A methionine on a loop marked the binding site on this target, a pili assembly chaperone N-terminal domain-containing protein from Cellvibrio sp. PSBB006. The binder was a nanobody. All structures and effects on binding came from computation, not measurement.

Target: MKKQNKWVSILGAILCLWATQAAALGLGELKLQSTLNEPFKAEVALTNLGSISAEEILVSFASVEEFTQRKLEHFFFYSDFKFTVDLNRRVVIITSPRPITEPYLEFILEARWPTGRLQREYTVLLDMPTRLAE

Starting nanobody, numbered sequentially: QVQLQESGGGSVQAGGSLRLSCVASGSIGGILQEDWYRQAPGKQRELVAGINSEGKIYYGDFVKGRFTISRDNAKNTVYLQMDSLKPEDTAVYYCAAVSRESPDRPRQYWGHGTQVTVSS

Predicted structure:
């Protein structure tokens, strides 16, 4: 009698683990790819994608109000940033059209998809330019 | 925590020189970068110069060789030598430092600023 109950419990636990693994999209680590005084470029990992398509994922900065609540400076140039979801590489590509002359950035990314949303705060220190110290 | 204190501001005539100092104290061992910013009334704050822990230096485009940043590690002091000053350089000058407070979390600290006034 006790052995049959253990098998049912094991199967139930396995099913619960699979259900929880499909629960939410995640924002991973940021990989900075640009330096001070050049257009910004970075990649943020996307995790737990499940069956979500690229068209269903929207990435942006959080609202100015949310920056203010966390006492983060909302630079005017944030409005020019572009966010591109690349599911083949499982990243969000973040770019700006103009050079960034602020070495220290602290910002909030927001990801939205049909069944949820999340935010993650990032801190970036842009490296000094290595080329052409003329 | 990091504390920053600027000094050396004042009034000079156009073409004159000033040297600003920024003394760092507190938990200074984790400092990754120190920067000078300036802000004139009604204008956006702008980066003047920066120096990182490896000694790499950056200048804002408007500096055009007139300013020189340097660091004396023995005194925990960063300097901004300002030569050939123009009335456009009139602003409050701020020292800032980025420090590694924990392995994964840098934080920026600010001084209180020092006034520089350049009269024609």
């Amino acid at each position: 009698m006790k052995k049959q109950n253990k098998w049912v419990s094991i199967l139930g636990a396995i099913l619960c683990l699979w259900a929880t693994q499909a629960a939410a999209l995640g924002l991973g680590e940021l990989k900075l790819q640009s330096t001070l005084n050049e257009p910004f470029k970075a990649e943020v990992a996307l995790t737990n994608l499940g069956s979500i398509s690229a068209e269903e994922i929207l990435v942006s900065f959080a609202s100015v109000e949310e920056f203010t609540q966390r006492k983060l400076e909302h630079f005017f140039f944030y409005s020019d940033f572009k966010f591109t979801v690349d599911l083949n590489r499982r990243v969000v590509i973040i770019t700006s059209p103009r050079p960034i002359t602020e070495p220290y950035l602290e910002f909030i990314l927001e990801a939205r998809w049909p069944t949820g949303r999340l935010q993650r705060e990032y801190t970036v220190l842009l490296d000094m330019p290595t080329r052409l110290a003329e | 925590q990091v504390q920053l204190q600027e000094s050396g501001g004042g009034s000079v005539q156009a073409g004159g020189s000033l040297r600003l100092s920024c003394v760092a104290s507190g938990s200074i061992g984790g400092i990754l970068q120190e920067d000078w910013y300036r802000q004139a009334p009604g204008k956006q704050r702008e980066l003047v110069a920066g120096i990182n822990s490896e000694g790499k230096i950056y200048y804002g485009d408007f500096v055009k060789g007139r300013f020189t940043i340097s660091r004396d590690n023995a005194k925990n002091t960063v300097y901004l030598q300002m030569d050939s000053l123009k009335p456009e350089d009139t602003a409050v000058y701020y020292c800032a430092a980025v420090s590694r407070e924990s392995p994964d979390r840098p934080r920026q600290y600010w001084g209180h600023g020092t006034q520089v006034t350049v009269s024609s």

That methionine, the target's Met128, met the binder's Gln33, Asn52, Lys56 and Tyr58. Nearby, CDR3 lay against the target's strand residues Tyr104, Thr123 and Leu125. The starting design was the first incumbent, the best design so far, on which each mutant was built and against which it was judged. Substitutions were always in the binder.

## Mutant 1

Tyrosine in place of Val98 and proline in place of Arg107, both in CDR3, gave a large predicted loss. Val98 had rested against the target's Tyr104 and Leu125, while Arg107 only grazed Tyr104. No reliable complex emerged, perhaps because the ring crowded valine's space or proline constrained the loop.

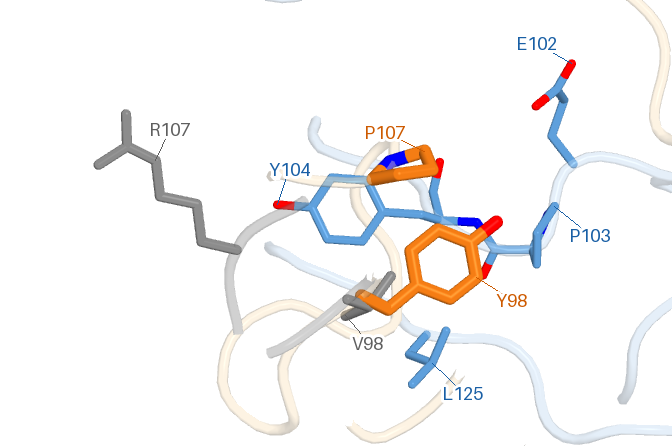
Tyr98 and Pro107 laid onto the earlier pose near the target's Tyr104 and Leu125, with old side chains gray, new ones orange and target residues blue. In every panel, a dashed line is a polar contact in that particular model; a bond that most other predictions lack is treated as absent in the text.

## Mutant 2

With arginine in place of both Ile57 and Tyr58 in CDR2, predicted binding was sharply reduced. Ile57 had hardly reached the target, but Tyr58 had covered its Leu36, Asn37, Met128 and Pro129. The mutant could not be placed with confidence; charged side chains probably suited this largely nonpolar patch poorly.

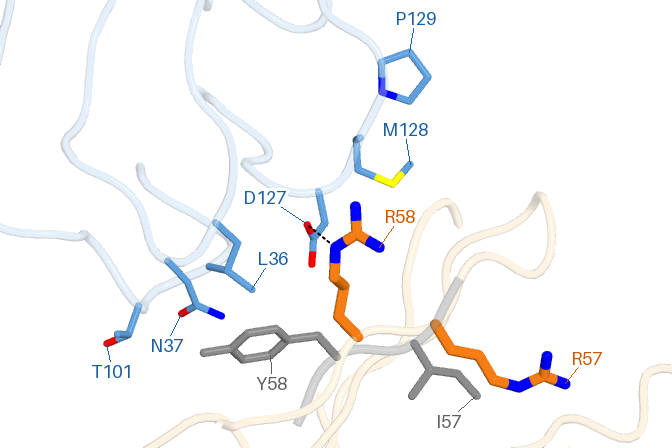
Arg57 and Arg58 with the target's Leu36, Asn37, Met128 and Pro129.

## Mutant 3

Valine in place of Gly50 (CDR2) and glycine in place of Arg107 left predicted binding essentially unchanged. Val50 leaned on the target's Met128, which glycine had scarcely reached, but the binder's Gln33 and Tyr58 lost contact with it, possibly cancelling any benefit. Position 107 remained marginal.

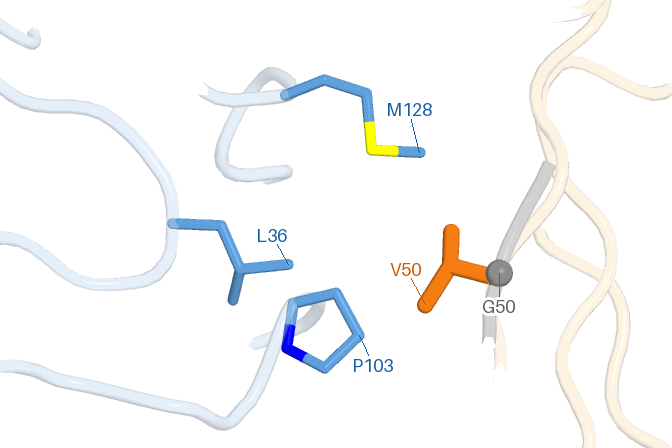
Val50 with the target's Leu36, Pro103 and Met128.

## Mutant 4

Arginine in place of Gly50, with tyrosine in place of Gln108 (CDR3), was expected to hurt badly. Gln108 had lain against the target's Tyr104, and no dependable pose remained. A long, charged side chain may have fitted poorly beside the target's Met128, although Tyr108 could also have been responsible.

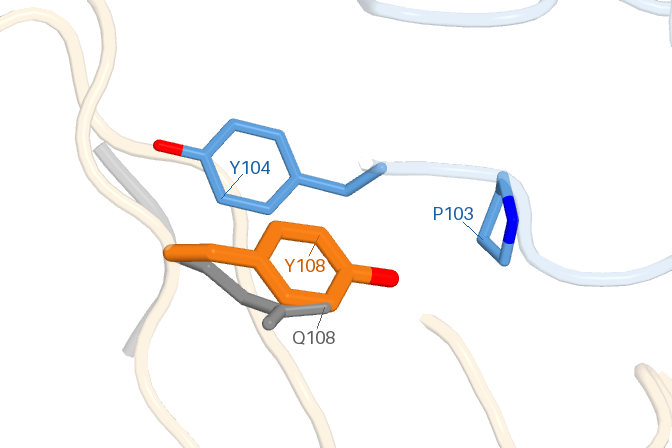
Tyr108 with the target's Pro103 and Tyr104.

## Mutant 5

Leucine in place of Gln33 (CDR1) and lysine in place of Ile51 (CDR2) were predicted to weaken binding greatly. Gln33 had spanned the target's Leu125 and Met128, whereas Ile51 only brushed Met128. The new pose was uncertain. Isoleucine here usually faces the nanobody core, so lysine may have unsettled the fold.

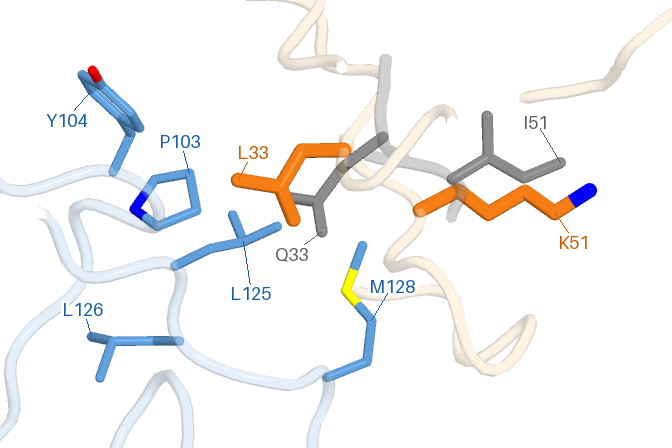
Leu33 and Lys51 laid onto the earlier pose near the target's Leu125 and Met128.

## Mutant 6

A large predicted loss followed from asparagine in place of Tyr58 and tyrosine in place of Arg107. No credible pose was found. Small, polar asparagine presumably could not cover the target's Leu36, Met128 and Pro129 as the ring had, though the peripheral substitution at 107 may have contributed.

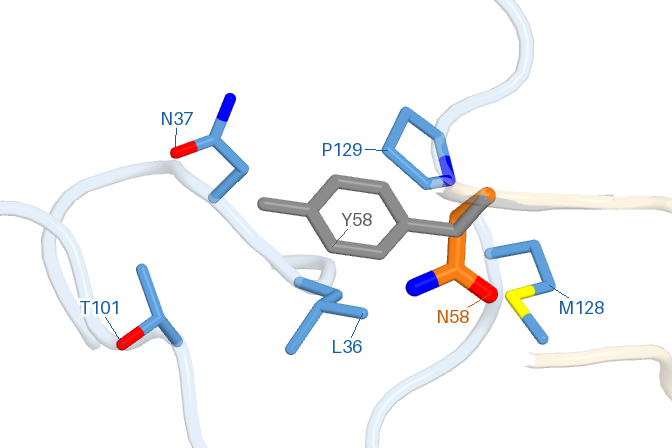
Asn58 laid onto the earlier pose near the target's Leu36, Asn37, Met128 and Pro129.

## Mutant 7

Carrying proline in place of Arg107 and glutamate in place of Gln108, this mutant was predicted to bind far more weakly. Both original residues had bordered the target's Tyr104, and the complex was now unresolved. Pro107 recurred from mutant 1, hinting at backbone strain, but was never tested alone.

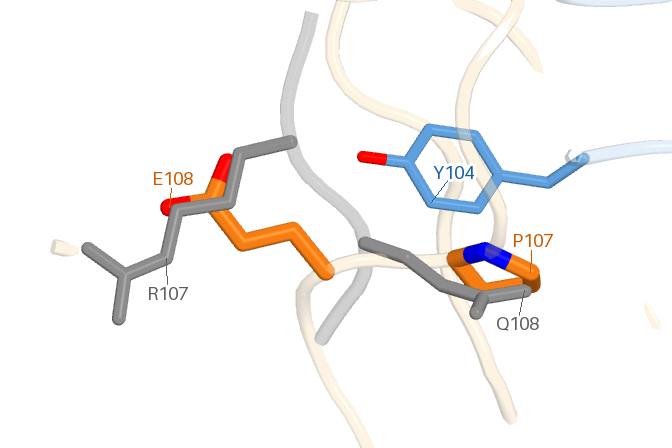
Pro107 and Glu108 laid onto the earlier pose beside the target's Tyr104.

## Mutant 8

With phenylalanine in place of Pro106 and arginine in place of Gln108, both in CDR3, predicted binding was improved. Pro106 had touched the target's Thr123 and made a backbone hydrogen bond to its Tyr104. Phe106 kept both, added a backbone bond to Thr123, and extended over Val124 and Leu125. Arg108 lay against Tyr104 as glutamine had.

Unlike proline, phenylalanine has a backbone NH to donate, which suits pairing with a strand. That and the wider nonpolar contact plausibly explained the gain, though neither substitution was isolated. This mutant became the incumbent.

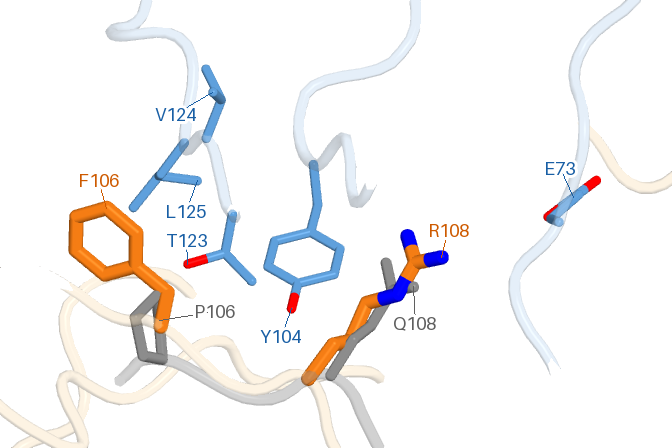
Phe106 and Arg108 with the target's Glu73, Tyr104, Thr123, Val124 and Leu125.

## Mutant 9

Tyrosine in place of Asn52 and proline in place of Tyr58, both in CDR2, were expected to hurt severely. The binder shifted, and position 52 left the target's Met128 for Leu36, Pro103 and Asp127. Pro58 held no stable contact, losing tyrosine's packing and its hydrogen bond to the target's Asn37.

In the framework, Arg45 lost its salt bridge to the target's Glu73, and Leu47 left Pro103. New hydrogen bonds from the binder's Ser53 to Asp127 apparently could not compensate.

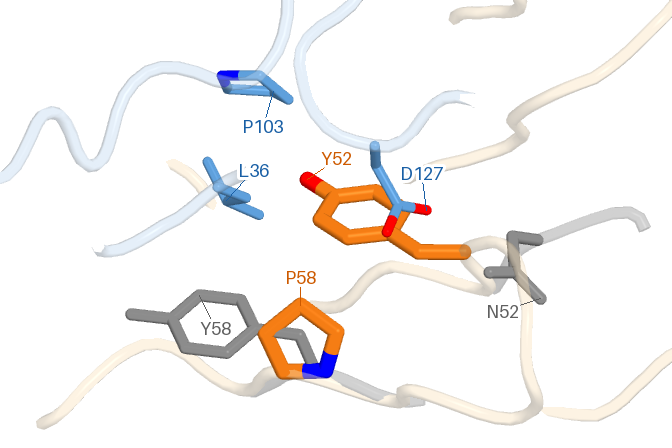
Tyr52 and Pro58 with the target's Leu36, Pro103 and Asp127, the old binder laid onto the new pose.

## Mutant 10

Arginine in place of Tyr58 and glutamate in place of Arg107 reduced predicted binding. Arg58 retained only the target's Leu36, and Glu107 stayed peripheral. As the binder moved, its Asn52 and Lys56 came off Met128. Fresh contacts, including its Leu32 with Met128 and Glu54 with Pro129, seemed a poor exchange for the tyrosine's coverage.

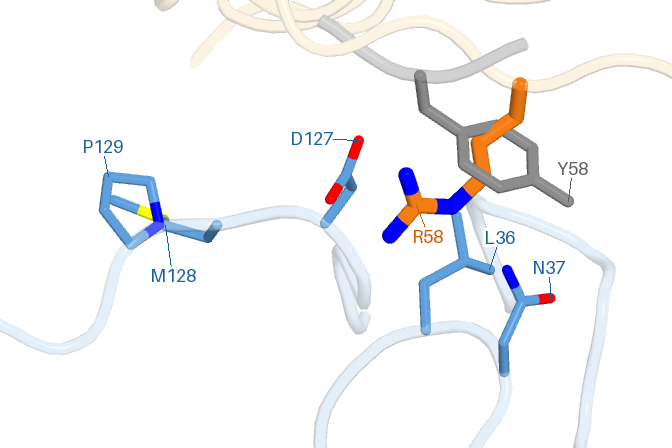
Arg58 with the target's Leu36, Asn37, Asp127, Met128 and Pro129.

## Mutant 11

Asparagine in place of Gly50 and methionine in place of Val98 brought a steep predicted loss. Asn50 made little contact, while Met98 added the target's Thr123 to valine's partners. However, the binder shifted: its Asn52 and Lys56 left Met128, and Phe106 lost the backbone bond to Thr123. The longer side chain may have wedged the surfaces out of register.

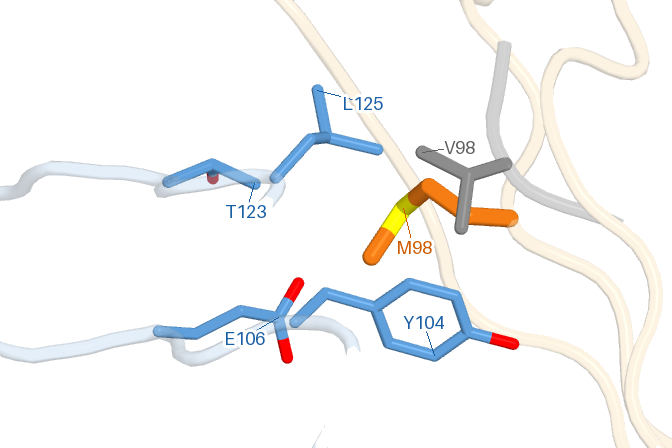
Met98 with the target's Tyr104, Glu106, Thr123 and Leu125.

## Mutant 12

Threonine in place of Asn52 and leucine in place of Phe106 made no appreciable difference to predicted binding. Thr52 still met the target's Met128. Leu106 preserved phenylalanine's backbone bonds and packing and also touched the target's Tyr104, suggesting that aromaticity was dispensable here. The incumbent stayed.

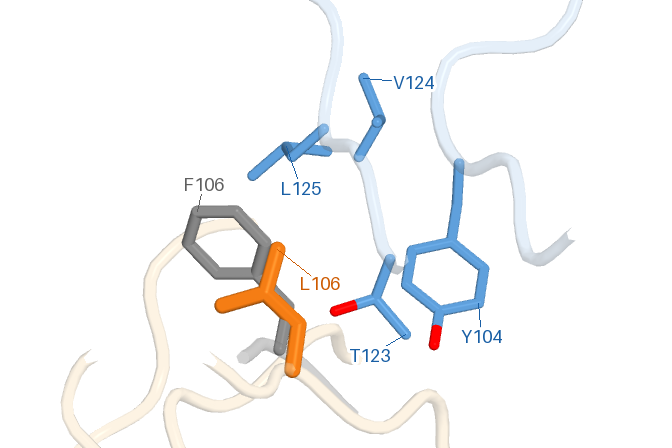
Leu106 with the target's Tyr104, Thr123, Val124 and Leu125.

## Mutant 13

With alanine in place of Leu32 (CDR1) and lysine in place of Arg107, the nanobody was predicted to bind more tightly. Ala32 largely gave up leucine's contact with the target's Leu125, and Lys107, like arginine, only skimmed Tyr104. The contacts did not explain the gain. Both substitutions were carried forward in the new incumbent.

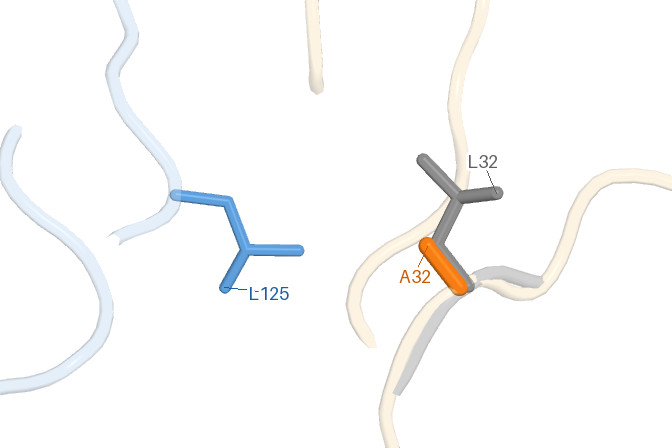
Ala32 beside the target's Leu125.

## Mutant 14

Predicted binding held about level with leucine in place of both Gly50 and Phe106. Leu50 reached the target's Pro103 and Met128, and Leu106 again maintained the strand contacts. Position 50 seemed to have room for an aliphatic side chain, without evident benefit, and neither substitution was kept.

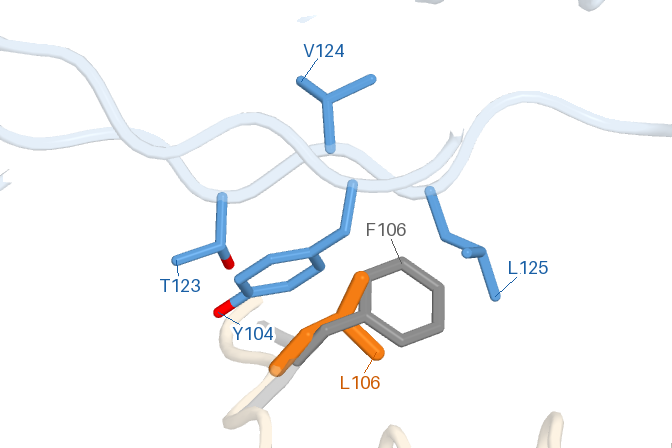
Leu106 against the target's Tyr104, Thr123, Val124 and Leu125.

## Mutant 15

Tryptophan in place of Val98 and leucine in place of Arg105 (CDR3) produced a large predicted loss. Arg105 had only grazed the target's Thr123, and the mutant had no trustworthy pose. Every larger residue tried at 98 had accompanied a heavy loss, suggesting limited room against the target's Tyr104 and Leu125, although none was tested singly.

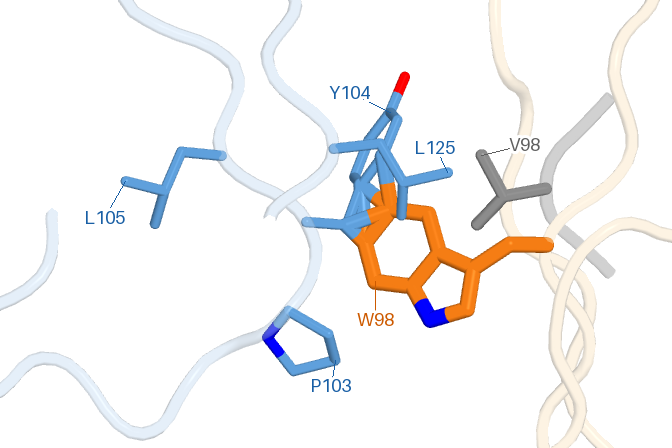
Trp98 with the target's Pro103, Tyr104, Leu105 and Leu125.

## Mutant 16

Tryptophan in place of Tyr58 and arginine in place of Asp104 (CDR3) were expected to hurt. Trp58 kept the target's Leu36 and Met128 but lost both contact and hydrogen bond with Asn37. The binder's Asp104 had formed a salt bridge with the target's Arg120 while sitting near the like-charged Glu29; Arg104 paired with Glu29 instead. Exchanging salt bridges may have gained little while the tyrosine's hydrogen bond was lost.

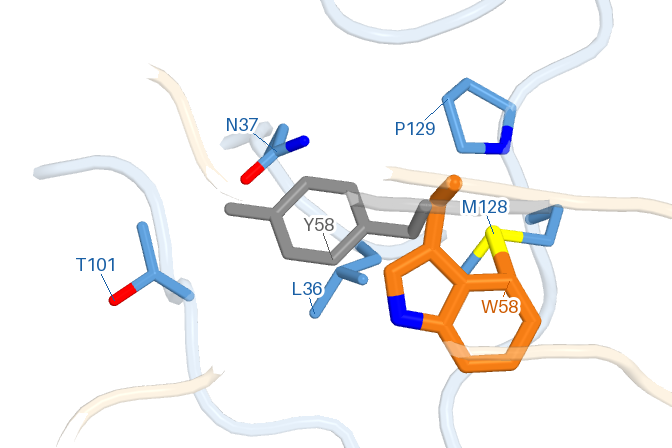
Trp58 with the target's Leu36, Asn37, Met128 and Pro129.

## What the predictions favored

The best design was mutant 13, carrying Ala32, Phe106, Lys107 and Arg108. Its modelled interface was confident, and it was predicted to bind far more tightly than the start.

Final nanobody: QVQLQESGGGSVQAGGSLRLSCVASGSIGGIAQEDWYRQAPGKQRELVAGINSEGKIYYGDFVKGRFTISRDNAKNTVYLQMDSLKPEDTAVYYCAAVSRESPDRFKRYWGHGTQVTVSS

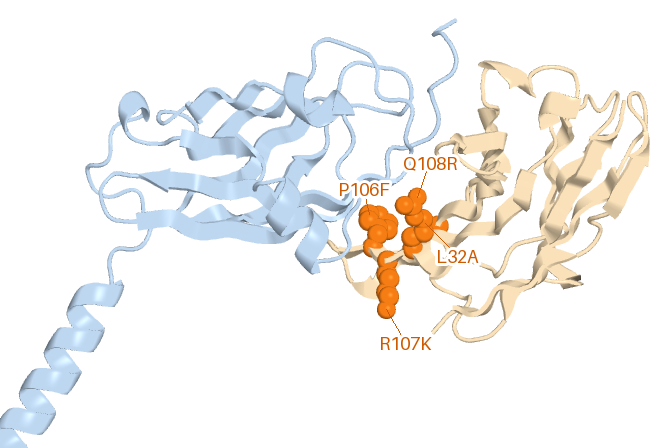
The final complex, with the target pale blue, the binder pale orange and side chains that differ from the start as orange spheres.

Since substitutions came in pairs, individual preferences remained inferences. Along the target's strands, the predictions favored phenylalanine or leucine at binder position 106, making backbone bonds to Tyr104 and Thr123, with compact valine at 98 and arginine at 108. On the target's loops, they favored the binder's Tyr58, covering Leu36 and Met128 and hydrogen bonding to Asn37, with Gln33 and Lys56 also against Met128.

The favored design also kept the binder's Leu47 on the target's Pro103, and salt bridges from its Arg45 and Asp104 to the target's Glu73 and Arg120. Alanine sufficed at binder position 32, and lysine at 107. The predictions argued against enlarging 98, replacing Tyr58, putting polar or charged residues at 50, and placing proline at 107.